Mutations in a minibinder against UPF0311 protein C41B8_03396

The target was UPF0311 protein C41B8_03396 from Salinisphaera.

Target sequence: MALLLDSEVDMTEPQAPALTFICRLQVSLGEPVDFGVNALGRRRYVPITGGTVSGPYLSGRVLPGGGDWQTIRPDGVVDLRAQYAFELDCGTYIEMDNSGLRYAPPDVAAELAAGRAVSPSDYYFQTCARLNAAAGPYDWLTRTLFVAGAERHADQVDVELFALGLLSCDKREGQS

Starting binder sequence: SFFFKFFEGMSPEELAAEFEEAFLVFLEEKSDKNKPVNKADKLDIFLEFMKELLEDEDPEYKEALENLASYFLTLRFL

Predicted complex (target, then binder):
């Protein structure tokens, strides 16, 4: 209502979609499996062994048994797709299908590999996600697109997940 | 430039293997033979290796060397 009457909005300038912070995932990683070069390129699988989910809309634990399926491109870009599940504190199961790109130039990649603190803004690690849930209080996830920024650590990836668009507060955990 | 001729006709895997061999020689030359080299020190020596390679190469191959280095580090360490 107010936006339609707000003369300060320049209708000729592009406006970015709103983002709503959903949760932080701390995703534990197992030992990589290197497939070598096959018909899909240089392929690698990184098991997901567990982790945590914490945030205003979703909180719980990451289930083991998923993994991150990667193609390592000759220019050093990791083209990745992680598929896994997490269990909310209430017992509801959520499926996560998270695709994205990771790239660090050599000097930053060396610092990451050395285990030194590297600002997540010094490299690219961004993803798009789809979530799925059974019919019920979380099925709105199936009608929402998600994006995330991520941070790489030696045996963990931290993911901050955002919904594209504004969400009503009645979807927050502990709200009714 | 030695790496220029290795770029021609080689697969990314062959280039990565040659790059690694060159780095291992450099690492042996720069490390203290009486002490194990921890991962962080190894990667500091890697950065020195890259600096010397880039200084010795024709500038037109800078991007190709940086891509190869990112690929190597990602494959072996990330």

All structures and binding effects described here were predictions from computer-modelled interfaces, not measurements.

Design 1 carried A40P and Y71H and was expected to be a stronger binder than the start. In binder helix 4, H71 kept the tyrosine's packing against target I72 and P74, and hydrogen-bonded to the backbone of target R73. In helix 3, proline lost alanine's backbone hydrogen bond to target R116. Binder R76 gained a salt bridge to target D34, while binder E13 lost one to target R42. The smaller, polar ring may have suited the exposed backbone, but neither mutation was tested alone. Both were carried forward.

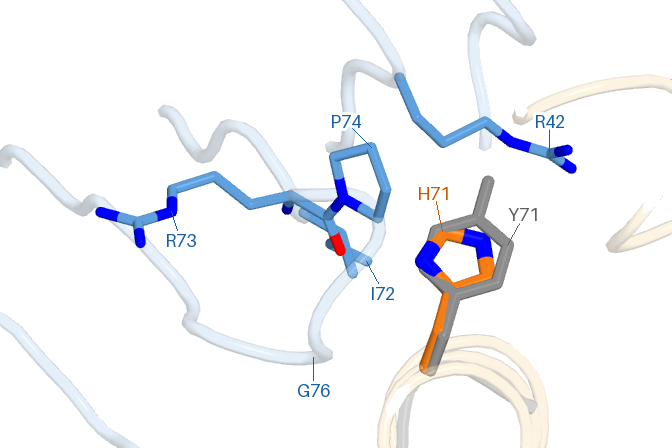
Y71H beside target I72, R73 and P74, with the old side chain gray, the new one orange and target residues blue. Dashes in these pictures mark polar contacts in a single prediction; some don't hold up in repeat predictions, and the text doesn't count them.

Design 2 combined L47I, H71Y and L75V, which together were expected to hurt. Restoring tyrosine removed the hydrogen bond to target R73, and valine lacked leucine's backbone bond to target R44. The salt bridge to target D34 also disappeared, while binder I47 still touched target A110. The polar losses plausibly explained the decline, and design 1 remained the best design so far.

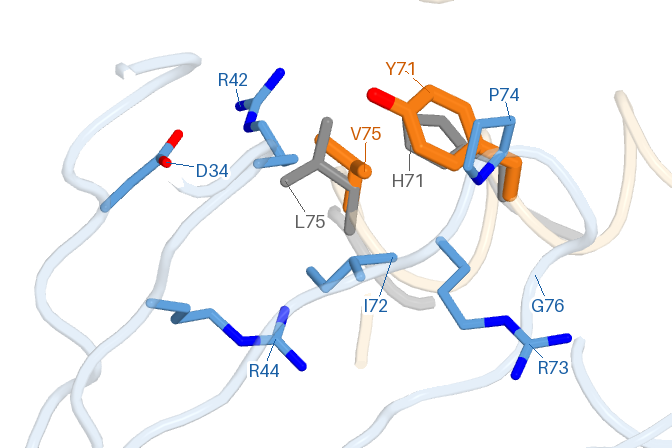
H71Y and L75V with target R42, R44, I72, R73 and P74.

With E66W and S70R, design 3 was expected to be a much weaker binder. Binder E66 had rested against target P106, and binder S70 had hydrogen-bonded to the backbone of target A104. The variant could not be placed reliably, so its contacts were unknown. Crowding by the larger side chains was one possible cause. Neither was kept.

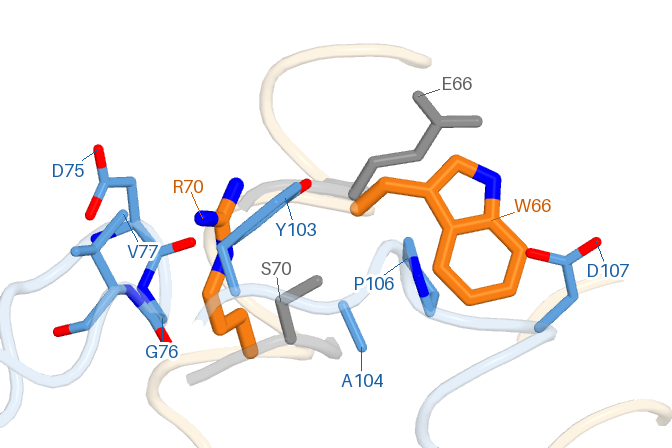
S70R and E66W laid onto the earlier design's pose, near target Y103, A104 and P106.

Design 4 introduced N67Q, T74N and L75V, and the combination was expected to help. Binder N74 kept threonine's contacts with target R44 and I72, reached target V78, and added hydrogen bonds to target R102 and the G76 backbone. An amide can both donate and accept hydrogen bonds, which probably suited this site. Binder Q67 touched target D75 as asparagine had, and V75 again lost the backbone bond to target R44. T74N was thus the likeliest contributor, though it was not isolated. All three mutations entered the best design so far.

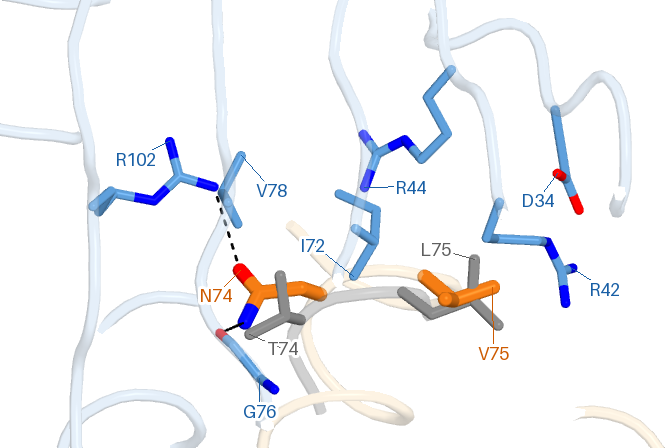
T74N and L75V among target R44, I72, G76, V78 and R102.

E13D and S70L made design 5, which was expected to bind more weakly than design 4. The shorter acid at binder position 13 still touched target V37. Leucine spread across target G76, Y103, A104 and P106 but gave up serine's hydrogen bond to the A104 backbone, suggesting that extra packing did not repay the loss of the hydroxyl. The pair was dropped.

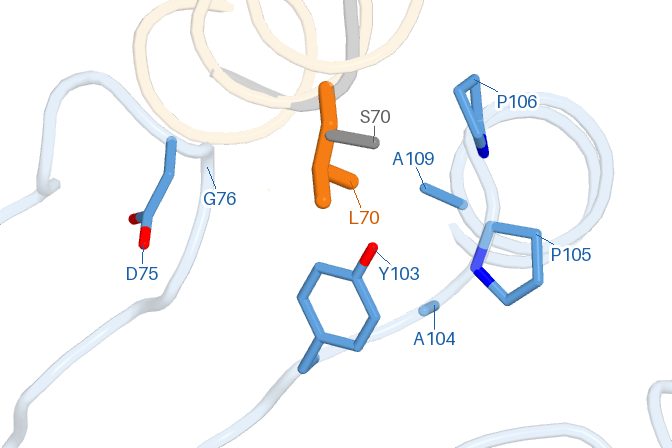
S70L next to target G76, Y103, A104 and P106.

In design 6, Q67P and L73I were expected to hurt badly. Proline kept the contact with target D75, while isoleucine held target A109 and A110 but no longer reached P106. These modest changes hardly explained so large a drop. Proline lacks the backbone NH that a helix relies on, so strain in binder helix 4 was a reasonable inference. Design 4 stayed in place.

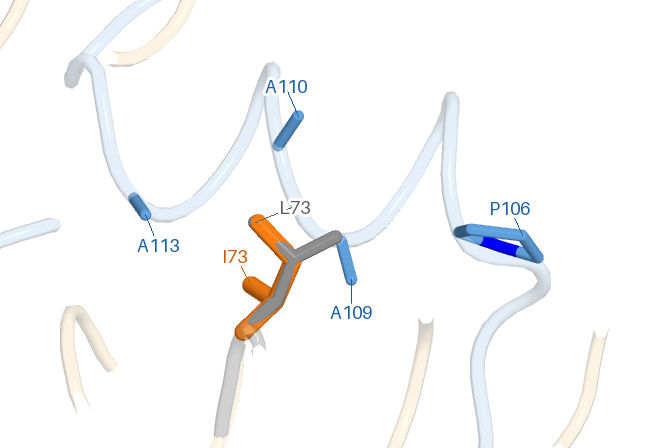
L73I alongside target P106, A109, A110 and A113.

Design 7, with L47M and L68Y, was expected to be a far weaker binder. Methionine lay against target D107 and A110 just as leucine had, and binder position 68 only grazed target P74 before and after. Binder H71 and V75 even gained hydrogen bonds. The contacts did not account for the result, and both mutations were set aside.

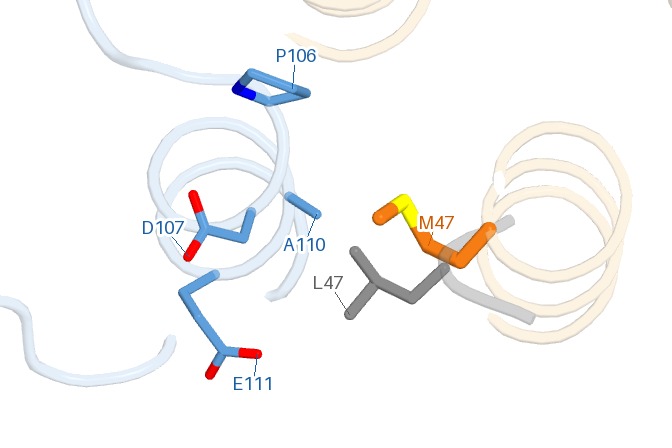
L47M near target P106, D107, A110 and E111.

Design 8 paired K39F with L47R and was expected to bind much more weakly. Binder K39 had touched target A113 and hydrogen-bonded to its backbone, a bond that a phenylalanine side chain cannot make. Binder L47 had covered target D107 and A110. Although arginine might have paired with that aspartate, no dependable complex emerged to show it. Design 4 was still the best design so far.

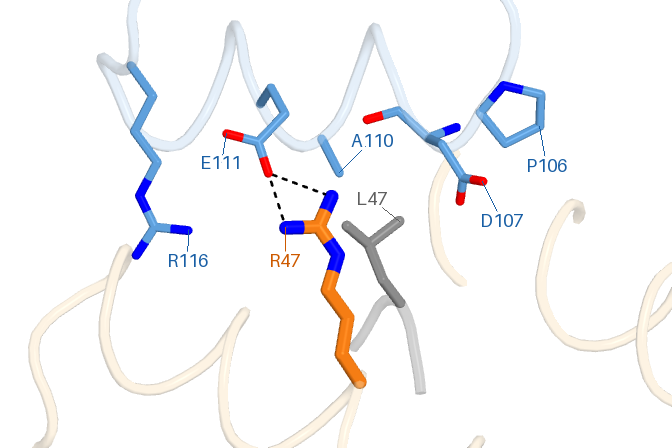
L47R with target D107, A110, E111 and R116.

S1G, L47I and S70L, the mutations of design 9, were expected to hurt. Binder position 1 had no lasting contact in either form. Isoleucine lost target D107, and binder H71 slipped off target P74. As in design 5, L70 exchanged the hydrogen bond to target A104 for packing, which added to the suspicion that serine mattered. None was retained.

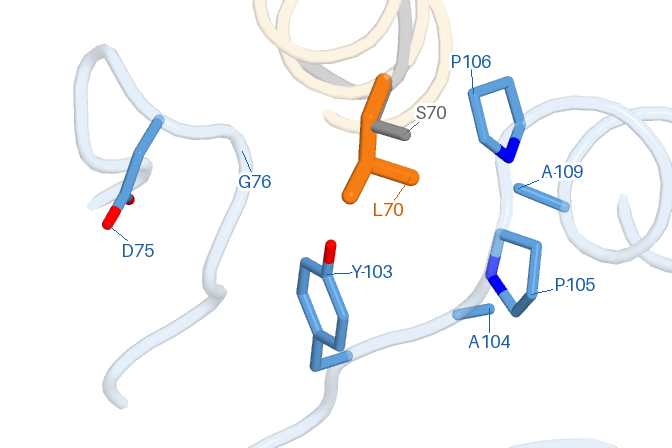
S70L and the surrounding target residues G76, Y103 and A104.

Design 10 brought together E66L, L73G and N74I, and a much weaker binder was expected. It had no reliable bound arrangement. Glycine removed the side chain that had covered target P106, A109 and A110 and may have loosened the helix, while isoleucine could not reproduce the amide's hydrogen bonds. Any effect of E66L beside target P106 was inseparable from these, and all were discarded.

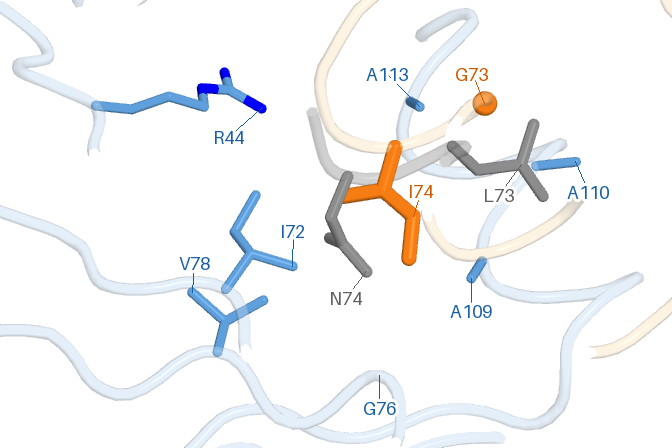
N74I and L73G among target R44, G76, V78, A109 and A110.

For design 11, P40L and S70E were expected to hurt severely. Binder P40 had only brushed target A114 and R116, whereas S70 had bonded to the target A104 backbone. Glutamate is longer than serine and normally cannot donate a side-chain hydrogen bond, making it the more natural suspect. The modelled complex was too uncertain to confirm this, and design 4 stood.

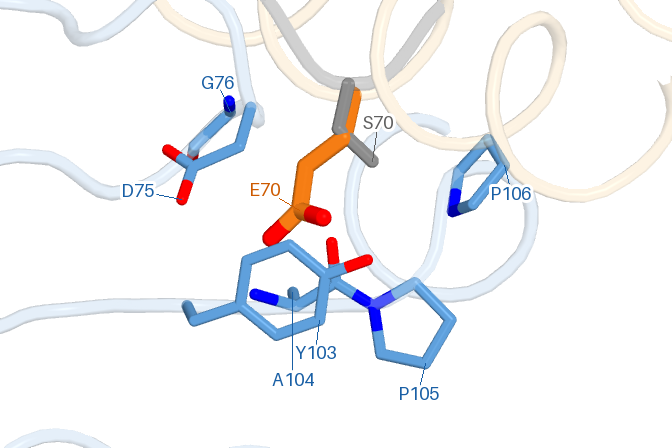
S70E laid onto the earlier design's pose, beside target D75, Y103, A104 and P106.

Design 12 contained L43Y, H71M and N74H and was expected to be a far weaker binder. Binder L43 had fitted against target A110, A113 and A114, where tyrosine may have been too bulky. The other mutations replaced the residues that hydrogen-bonded to target R73, G76 and R102. With no trustworthy placement of the variant, the cause stayed open, and nothing was carried forward.

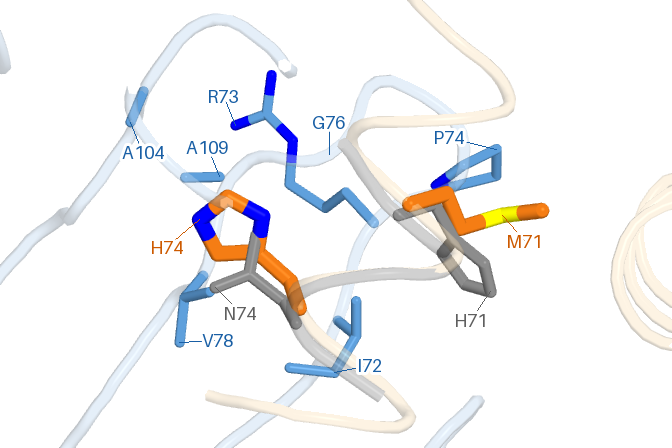
N74H and H71M near target I72, R73, P74, G76 and V78.

L54R and L73I gave design 13, which was expected to be a stronger binder than design 4. In binder helix 3, L54 had made no consistent contact, but the long, positive arginine formed a salt bridge with target D107. Isoleucine again kept target A109 and A110 while losing P106. Binder S70 gained packing against target Y103 and P106, and binder F46 replaced L47 against target A110. The salt bridge was the most plausible benefit, though not isolated, and the result pointed to proline as the main problem in design 6. This became the best design so far.

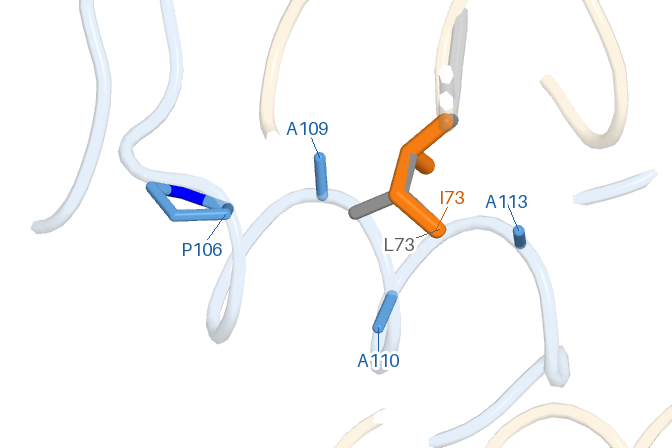
L73I beside target P106, A109, A110 and A113.

Design 14 added M50V, N74E and R76W, a set expected to hurt. Binder E74 formed salt bridges with target R44 and R102 but stopped packing against target I72. Tryptophan found no steady partner, giving up the salt bridge to target D34 even as it removed a positive charge near target R42. Valine lost methionine's faint contact with target P106 and D107. The new charge pairs apparently did not offset the losses, so design 13 was kept.

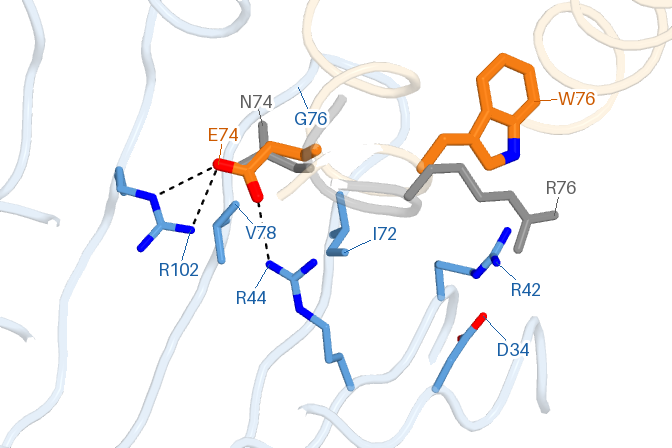
N74E and R76W with target D34, R42, R44, I72 and R102.

Design 15 applied E13D and S70L to design 13 and was expected to bind much more weakly. Aspartate still touched target V37, and leucine again forfeited the hydrogen bond to target A104. This time binder H71 also lost its bond to target R73, and binder P12 and F46 left target P74 and A110, respectively. That wider disturbance might explain why the pair cost more than in design 5. It was not adopted.

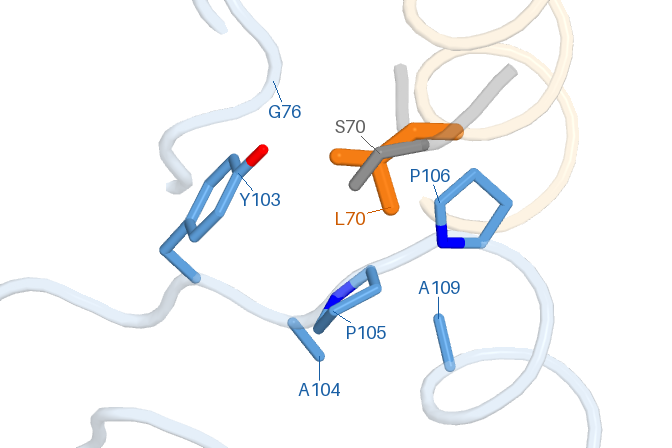
S70L among target G76, Y103, A104 and P106.

Design 13 was the best overall and was expected to be a much stronger binder than the start, with a confidently modelled interface. It carried A40P, L54R, N67Q, Y71H, L73I, T74N and L75V.

Final binder sequence: SFFFKFFEGMSPEELAAEFEEAFLVFLEEKSDKNKPVNKPDKLDIFLEFMKELREDEDPEYKEALEQLASHFINVRFL

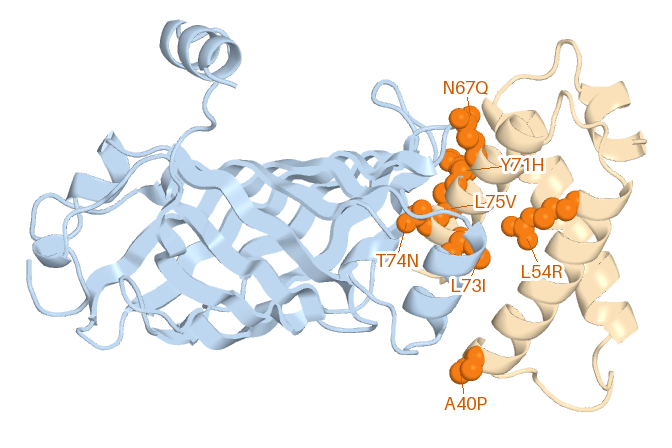
The whole final complex, with the target pale blue, the binder pale orange and side chains that differ from the start as orange spheres.

The predictions favored a binder whose helix 4 offered compact hydrogen-bonding side chains: S70 for the backbone of target A104, H71 for the backbone of target R73, and N74 for target R102. Around these they favored aliphatic packing, with binder L43, I73 and L78 against the target's alanine-rich helix from A109 to A114, and binder V75 against target R42 and I72. Complementary charges completed the interface, pairing binder R54 with target D107, binder R76 with target D34, and binder D44 with target R116.

The predictions disfavored every design that enlarged binder S70 or replaced L47, H71 or N74, as well as those that put proline or glycine in helix 4 or aromatic residues at binder positions 39, 43, 68 or 76. Because mutations always came in groups, these were patterns rather than single-residue proofs. The most repeated one with a visible explanation was to keep the small serine at position 70 and its bond to the target backbone, even where leucine offered more packing.